Scientist: The target is a MoaD/ThiS family protein from Planctomycetales, with this sequence: MRLSFAGITIVDSVNDPAMATTFQIPKILRQYCQGQWELRLEGATVRDLLVRLNQEHPGLYRCLCDETGAVRRHINLFVNDDFLFNRQGLDTRIEAGDVVSVFQAVSGG

The starting nanobody, numbered sequentially like the target, is: QVQLVESGGGSVQPGGSLRLSCVVSGYTDNVYEKGWFRQVPGKGLEWVSGISVRSGRTYYADSVKGRFTISQDNAKNTVYLQMNSLKPEDTAMYYCAAYSLDYYTYTYKTYWGKGTQVTVSS

Backbone model:
Amino acid sequence: MRLSFAGITIVDSVNDPAMATTFQIPKILRQYCQGQWELRLEGATVRDLLVRLNQEHPGLYRCLCDETGAVRRHINLFVNDDFLFNRQGLDTRIEAGDVVSVFQAVSGG
Amino acid sequence: QVQLVESGGGSVQPGGSLRLSCVVSGYTDNVYEKGWFRQVPGKGLEWVSGISVRSGRTYYADSVKGRFTISQDNAKNTVYLQMNSLKPEDTAMYYCAAYSLDYYTYTYKTYWGKGTQVTVSS
Repeated sequence: MRLSFAGITIVDSVNDPAMATTFQIPKILRQYCQGQWELRLEGATVRDLLVRLNQEHPGLYRCLCDETGAVRRHINLFVNDDFLFNRQGLDTRIEAGDVVSVFQAVSGG
Repeated sequence: QVQLVESGGGSVQPGGSLRLSCVVSGYTDNVYEKGWFRQVPGKGLEWVSGISVRSGRTYYADSVKGRFTISQDNAKNTVYLQMNSLKPEDTAMYYCAAYSLDYYTYTYKTYWGKGTQVTVSS
């Protein structure tokens, strides 16, 4: 696998880093994306990123979201260290260079 | 390890105001976010507002934007929720939450207060 990703084949400009967002994956979930610890995904909102994730890594998507497209209760997403729920949920806007991180609740939390 | 104590709830008529307080104590070094949630009996928790500990940036659910203001006083380890223009729909148990993050394992832990009741009715 290579990057350039968005599932786009290698062409002139394989990636446009100015358009892509870094999506950080916890170790326990990396088995669902070929061991990758980060993905480069394009989208204007967190919802767009998750749609793209479902297209490129559906196993990982199912770990994060249920059948309705809602984020599962033990999962939280962060944009630049801020809770997704501290923002506009899945409609939170994403800008170039943003980092979206997946965090999992620990027991007792 | 982190304790939260809410206060300031009560009964008020529509259009009224209340100010909630939450004192946060214990090991707060890894607390990155603080916020408020609310719950109507028999329904799920609803996120209301949040504040980033480091940047001080504030966030609000659409249902409260323009009416509620979250703030923090780091010297007192206290987070506040000023609630103005209250509506019957704001009736709920309000919970303060603090989030500790572990960037090594990409895990988080949420600490909750016991809640303070807010009732808005004629």

Colleague: Every structure and binding effect here comes from computation rather than measurement.

Scientist: What happens with p.Glu33Ile, p.Tyr99Asp and p.Tyr108Arg in the nanobody?

Colleague: Glu33, in CDR1, lies near the target's like-charged Asp82, touches Phe83 and hydrogen-bonds to Asn86. In CDR3, Tyr99 rests on Phe83, while Tyr108 contacts Asn76, Phe83 and Phe103 through Ala105, pairing its backbone with Gln104 and Val106. The design is predicted to bind more weakly, with no reliable pose. Charges probably suit that aromatic surface poorly.

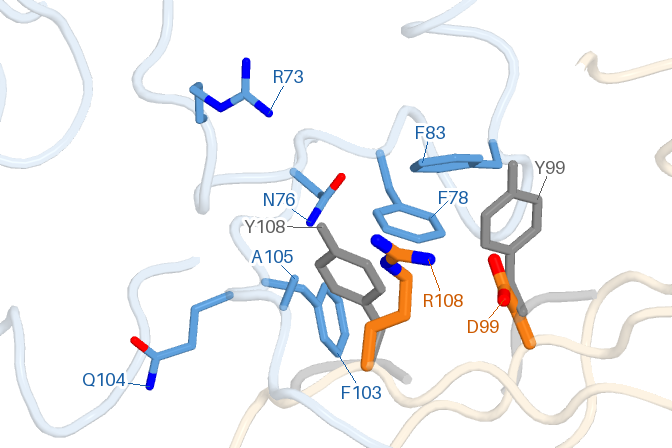
The binder's p.Tyr108Arg and p.Tyr99Asp, with old side chains gray, new ones orange and target residues, including Asn76, Phe83 and Phe103, blue. Dashes in these pictures mark polar contacts in a single prediction; the text goes by what most predictions agree on, which may be fewer bonds.

Scientist: And p.Glu33Ile with p.Thr107Ser and p.Tyr108Lys?

Colleague: Besides Glu33 and Tyr108, this changes Thr107, which leans on the target's Val106. Predicted binding is weaker, and the placement is uncertain. Lysine may be a poor substitute for a broad ring, though the mutations aren't tested separately.

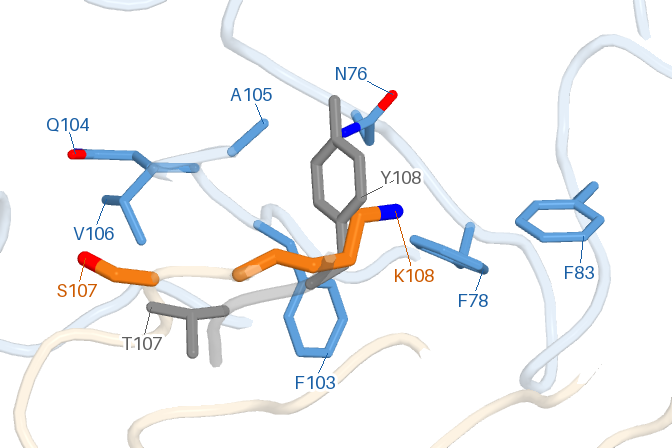
The binder's p.Tyr108Lys and p.Thr107Ser beside target Phe83, Phe103 and Val106.

Scientist: What about p.Tyr106His, p.Tyr108Gln and p.Thr110Leu, all in CDR3?

Colleague: Tyr106 lies against the target's Gln24, Pro26 and Phe103 and pairs backbones with Gln104. Tyr108 has its broad contact, and Thr110 only grazes Gly109. This design is predicted to bind more weakly, without a dependable pose. Glutamine is neutral, so the trouble at 108 may go beyond charge.

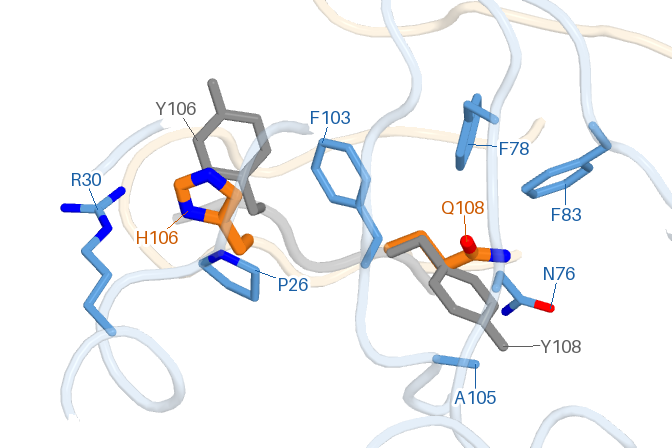
The binder's p.Tyr108Gln and p.Tyr106His near target Pro26, Phe83 and Phe103.

Scientist: Suppose we make p.Gly50Val, p.Leu101Arg and p.Tyr103Thr.

Colleague: Gly50, in CDR2, has no lasting contact. CDR3's Leu101 sits on the target's Phe78 and Phe103, and Tyr103 touches that same Phe103 while hydrogen-bonding to Asp81. The prediction is weaker binding, with no settled pose. Arginine and threonine plausibly cover those rings less well.

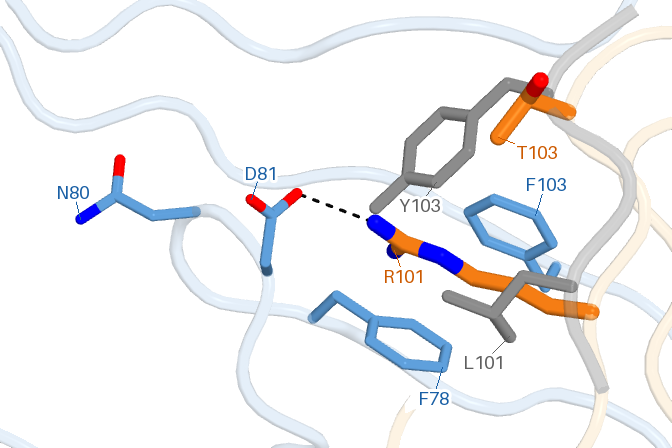
The binder's p.Leu101Arg and p.Tyr103Thr with target Phe78, Asp81 and Phe103.

Scientist: How do p.Glu33Ile, p.Tyr103Phe and p.Tyr106His fare together?

Colleague: They replace the acid near the target's Asp82, the hydrogen-bond partner of Asp81 and the ring against Pro26. The design is predicted to bind far more tightly and becomes the current lead, carrying all three forward. Ile33 contacts the target's Phe83 and Phe85. The binder's Phe103 gives up the Asp81 bond but rests on the target's Phe78 and Phe103. His106 keeps the backbone pairing and hydrogen-bonds to Gln24, and binder Thr105 gains a backbone bond with Lys27. Less charge repulsion and better nonpolar contact probably help. Ile33 and His106 also appeared in designs that fared worse, suggesting that their companions mattered there.

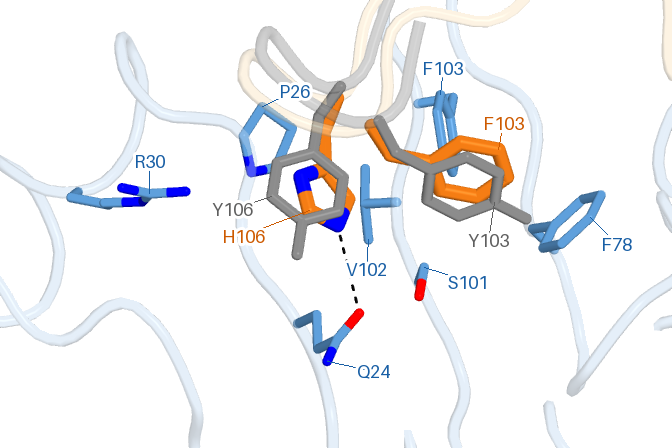
The binder's p.Tyr106His and p.Tyr103Phe among target Gln24, Pro26, Phe78 and Phe103.

Scientist: From that lead, what do p.Gly50Asp, p.Ser52Phe and p.Tyr104Phe do?

Colleague: Gly50 has no regular partner, Ser52 in CDR2 hydrogen-bonds to the backbone of the target's Asp81, and Tyr104 brushes Lys27 and Arg30. Binding is predicted to be much weaker, with no trustworthy pose. Phenylalanine cannot make serine's bond, and aspartate may be unwelcome near an acidic loop.

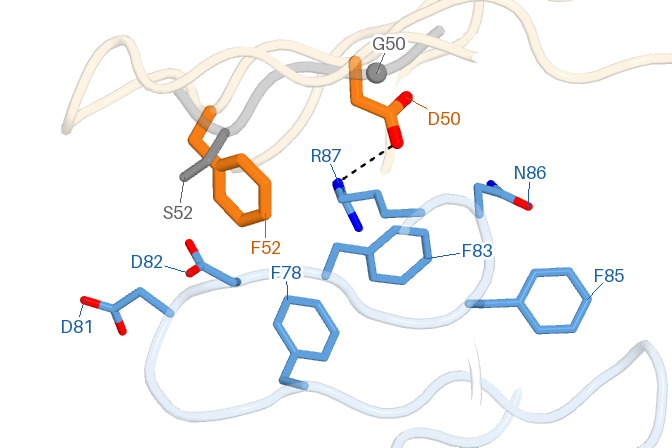
The binder's p.Ser52Phe and p.Gly50Asp near target Asp81, Asp82 and Phe83.

Scientist: And p.Ile33Lys, p.Lys34Leu and p.Ser52Thr?

Colleague: Ile33 sits against the target's Phe83 and Phe85, its neighbor Lys34 makes no consistent contact, and Ser52 bonds to Asp81. This one is predicted to bind far more weakly and cannot be placed reliably. Although lysine might complement the nearby acids, the phenylalanines probably prefer an uncharged partner.

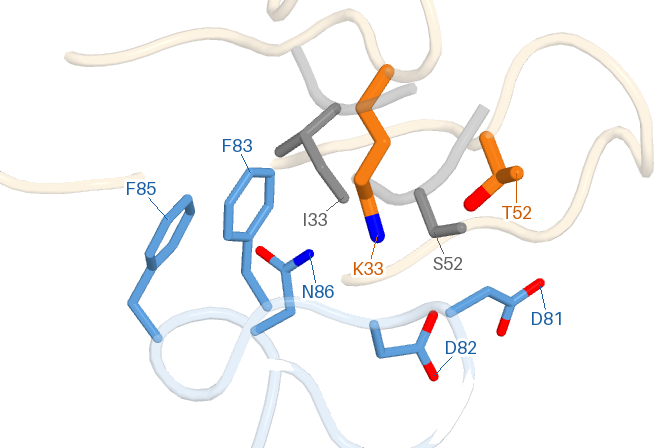
The binder's p.Ile33Lys and p.Ser52Thr facing target Asp81, Phe83 and Phe85.

Scientist: What comes of p.Leu101Met, p.Thr107Tyr and p.Tyr108Ser?

Colleague: In the current lead, Leu101 touches the target's Phe78, Phe83 and Phe103, and Thr107 touches Gln104 and Val106. Tyr108 adds a hydrogen bond to Asn76 to its packing. Much weaker binding is predicted, and the pose is unresolved. Serine retains a hydroxyl but likely leaves the ring's space empty.

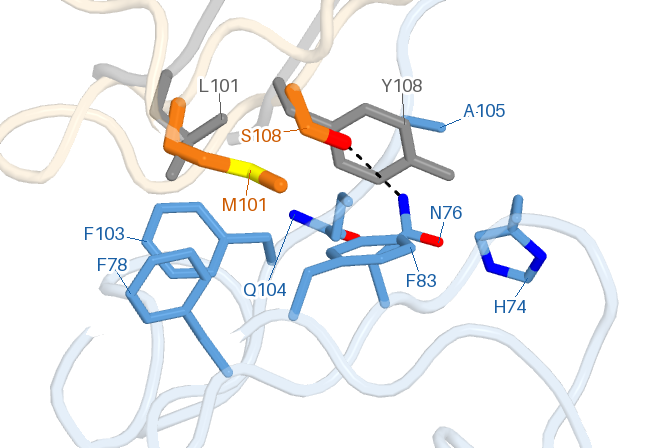
The binder's p.Tyr108Ser and p.Leu101Met with target Asn76, Phe78, Phe83 and Phe103.

Scientist: How about p.Ser52Leu, p.Phe103Val and p.Thr110Phe?

Colleague: Ser52 bonds to the target's Asp81, the binder's Phe103 meets the target's Phe78 and Phe103, and Thr110 has no stable contact. The design is predicted to bind much more weakly, with no convincing pose. Leucine lacks the hydroxyl, and valine may be too short to reach both rings.

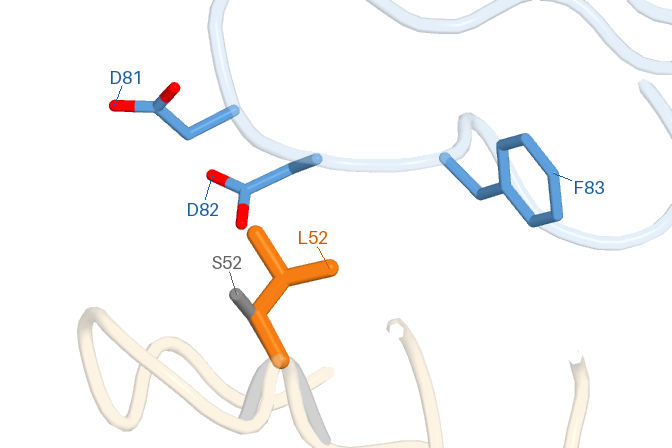
The binder's p.Ser52Leu, laid onto the current lead's pose, by target Asp81, Asp82 and Phe83.

Scientist: What if we combine p.Lys34Arg, p.Ser55Pro and p.Tyr108Lys?

Colleague: Neither Lys34 nor CDR2's Ser55 steadily touches the target, whereas Tyr108 spans Asn76, Phe83 and Phe103. Predicted binding is far weaker, and no clear pose emerges. Losing the tyrosine is the natural suspect, although proline could also distort CDR2.

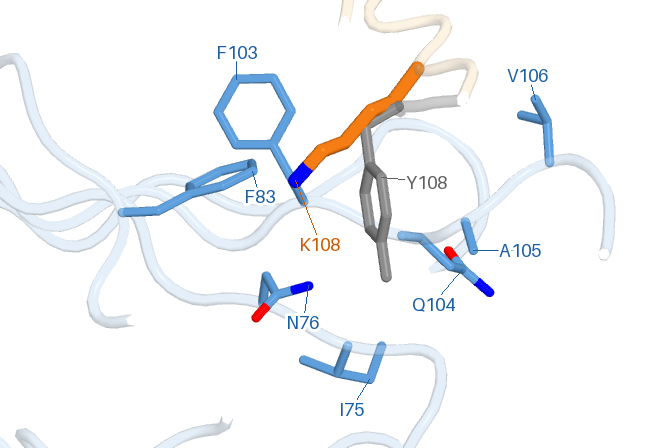
The binder's p.Tyr108Lys, overlaid on the current lead's pose, near target Asn76, Phe83 and Phe103.

Scientist: And p.Tyr59Asn, p.Tyr99Phe and p.His106Gln?

Colleague: Tyr59, in CDR2, hydrogen-bonds to the target's Asp82 and touches Phe85. Tyr99 rests on Phe83, and His106 bonds to Gln24 beside Pro26 and Phe103. This design is predicted to bind more tightly, so all three mutations join the current lead. Asn59 hydrogen-bonds to the backbone of Phe85 and Arg87, and through its own backbone to Asn86. Phe99 reaches both Phe83 and Phe85. Gln106 bonds to the backbone of Gln24 and Val102 and still pairs with Gln104. Binder Arg57 gains a backbone bond to Asn86, though it approaches the like-charged Arg87, while Thr105 loses its Lys27 bond and Thr107 its Gln104 contact. Amides seem well suited to the exposed target backbone, but the credit can't be divided.

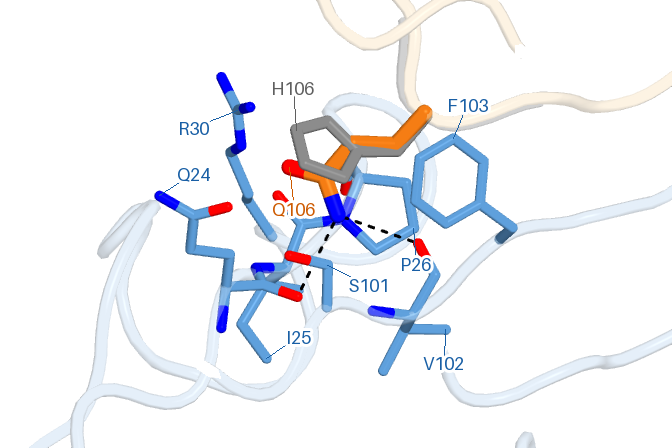
The binder's p.His106Gln alongside target Gln24, Pro26 and Val102.

Scientist: On that background, what about p.Ser52Leu, p.Ser55His and p.Leu101Thr?

Colleague: Ser52 still bonds to the target's Asp81, Ser55 skims Asp81 and Asp82, and Leu101 nestles among Phe78, Phe83 and Phe103. The prediction is much weaker binding, with the placement in doubt. Serine's bond cannot survive, and the smaller, more polar threonine probably fills the aromatic cluster poorly.

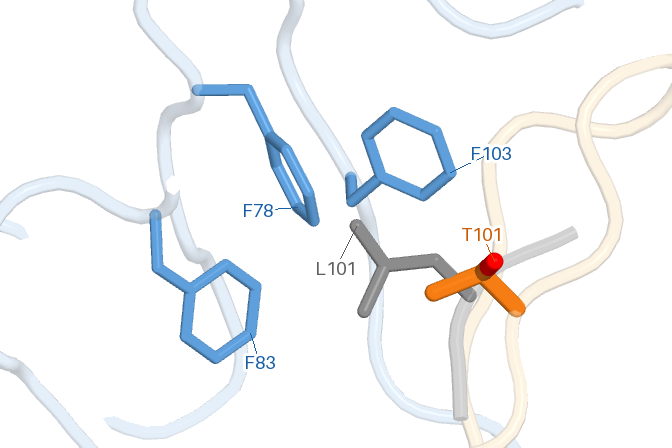
The binder's p.Leu101Thr amid target Phe78, Phe83 and Phe103.

Scientist: What do p.Ser55Ala, p.Asn59Asp and p.Tyr108Phe give?

Colleague: Ser55 is at the fringe, Asn59 bonds along the target's Phe85 to Arg87, and Tyr108's hydrogen bonds include one to Asn76. The design is predicted to bind far more weakly. Ala55 only grazes Asp82, and Asp59 merely touches Phe85. Phe108 keeps the backbone pairing but loses the Asn76 bond and the Phe83 contact. The binder's Ser52 and Arg57 also lose their bonds to Asp81 and Asn86. Aspartate's side chain cannot donate hydrogen bonds and phenylalanine has no hydroxyl, so either could be responsible.

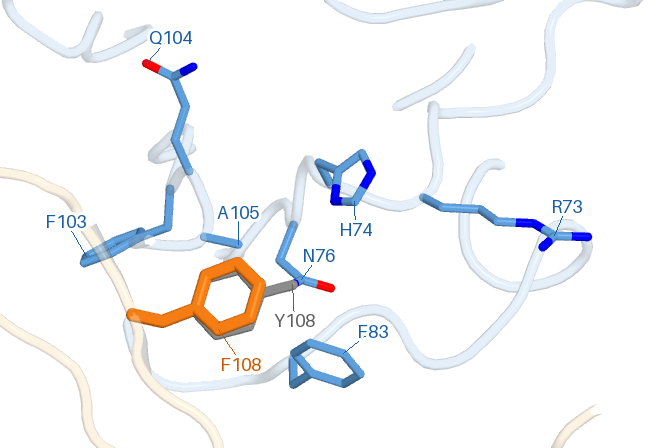
The binder's p.Tyr108Phe next to target Asn76, Phe83 and Phe103.

Scientist: And p.Tyr32Trp, p.Phe99His and p.Phe103Asp?

Colleague: CDR1's Tyr32 lightly touches the target's Phe78 and Asp81. Phe99 covers Phe83 and Phe85, and the binder's Phe103 covers the target's Phe78 and Phe103. Binding is expected to be much weaker, with no credible pose. Polar replacements on these hydrophobic faces would likely shed water with little compensation.

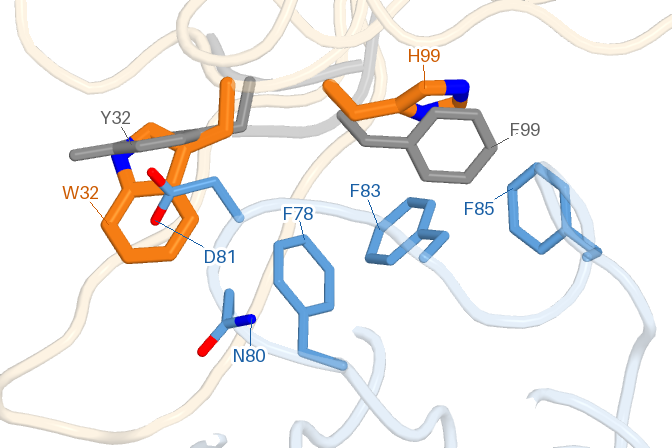
The binder's p.Phe99His and p.Tyr32Trp near target Phe78, Phe83 and Phe85.

Scientist: How does the set p.Thr58Val, p.Gln106Val and p.Tyr108Leu do?

Colleague: Thr58, in CDR2, hardly reaches the target's Asn86. Gln106 bonds to Gln24 and Val102, and Tyr108 to Asn76. It is predicted to bind far more weakly, and its position is unclear. None of the new side chains can hydrogen-bond, so being hydrophobic may not suffice along this target strand.

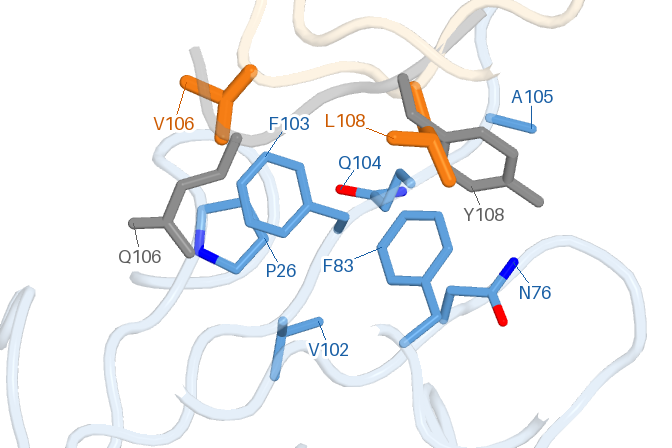
The binder's p.Tyr108Leu and p.Gln106Val, set on the current lead's pose, with target Pro26, Asn76 and Val102.

Scientist: What about p.Gly50Ser, p.Ser52His and p.Leu101Met?

Colleague: Gly50 just brushes the target's Asn86, Ser52 bonds to the Asp81 backbone, and Leu101 contacts Phe78, Phe83 and Phe103. This design is predicted to bind more weakly. Ser50 finds no steady partner, His52 touches Asp81 without the hydrogen bond, and Met101 keeps leucine's partners. Binder Ile33 shifts from Asp82 and Phe85 toward Phe78, and Arg57 loses its Asn86 bond, though framework Phe37 and Trp47 gain contacts with Phe85 and Asn86. The cost may therefore arise mainly in CDR2.

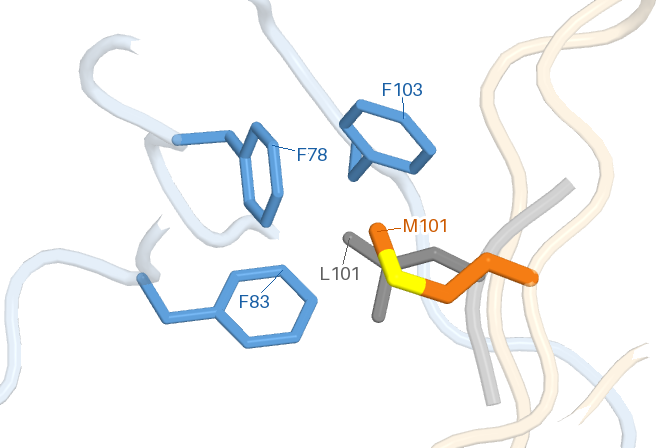
The binder's p.Leu101Met between target Phe78, Phe83 and Phe103.

Scientist: And p.Asn59Tyr, p.Gln106Phe and p.Tyr108Lys?

Colleague: Asn59 and Gln106 both hydrogen-bond to the target's backbone, and Tyr108 lies across Asn76, Phe83 and Phe103. Far weaker binding is predicted, without a reliable pose. Earlier leads accommodated tyrosine at 59 and a ring at 106, so I suspect Lys108 most, though losing the amides may add to it.

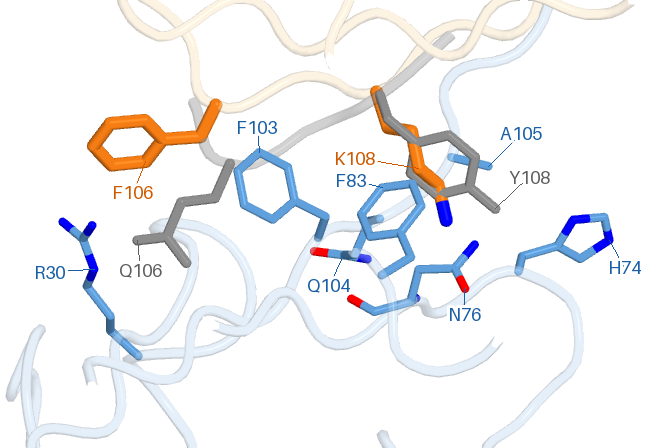
The binder's p.Gln106Phe and p.Tyr108Lys, placed on the current lead's pose, near target Arg30, Asn76 and Phe103.

Scientist: What happens with p.Ser52Tyr, p.Phe99Ile and p.Tyr108Arg?

Colleague: Ser52 holds the target's Asp81 backbone, Phe99 meets Phe83 and Phe85, and Tyr108 also touches Phe83 while bonding to Asn76. The design is predicted to bind much more weakly, with no well-defined pose. Tyrosine may be too long for serine's role, and removing both rings probably leaves Phe83 poorly covered.

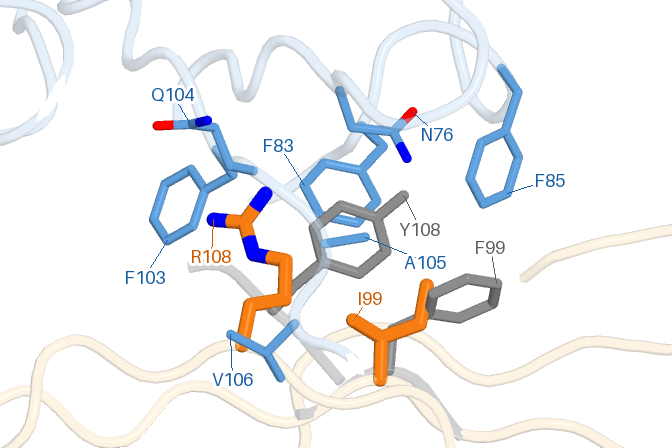
The binder's p.Tyr108Arg and p.Phe99Ile, superimposed on the current lead's pose, beside target Asn76, Phe83 and Phe85.

Scientist: Which design is best overall?

Colleague: The current lead, which differs from the start by p.Glu33Ile, p.Tyr59Asn, p.Tyr99Phe, p.Tyr103Phe and p.Tyr106Gln. It is predicted to bind far more tightly than the starting nanobody, although its modelled interface is only moderately certain. Its sequence is: QVQLVESGGGSVQPGGSLRLSCVVSGYTDNVYIKGWFRQVPGKGLEWVSGISVRSGRTNYADSVKGRFTISQDNAKNTVYLQMNSLKPEDTAMYYCAAFSLDFYTQTYKTYWGKGTQVTVSS

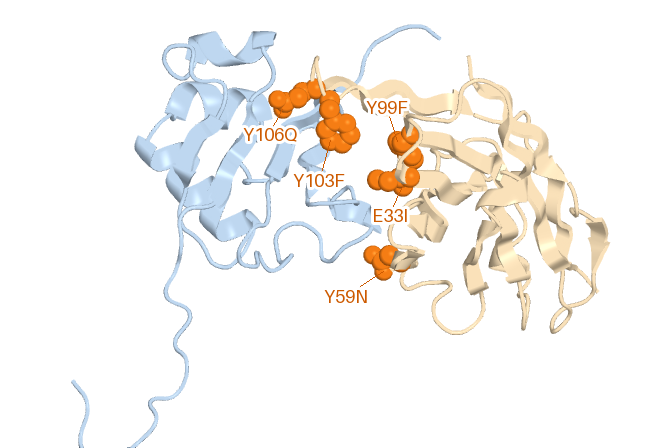
The whole final complex, with the target pale blue, the binder pale orange and side chains that differ from the start as orange spheres.

Scientist: So what does this target want from a binder?

Colleague: The predictions favor nonpolar cover for the target's Phe78, Phe83, Phe85 and Phe103, supplied by the binder's Ile33, Phe99, Leu101 and Phe103, with framework Trp47 alongside. They also favor a CDR3 whose backbone pairs with the target's Gln104 and Val106. There, binder Tyr108 offers both a ring and a bond to Asn76, and every design replacing it fares worse. Around this core, they favor well-placed polar groups: a small serine at binder position 52, amides at 59 and 106 to meet the target's backbone, and Arg57 in a salt bridge with Asp82.

Mutations always come in groups, so each preference is an inference. With that caution, the predictions argue against charges facing the target's phenylalanines, small or polar residues at binder positions 99, 101 and 103, an acid at 59, extra bulk at 52, and giving up the tyrosine at 108.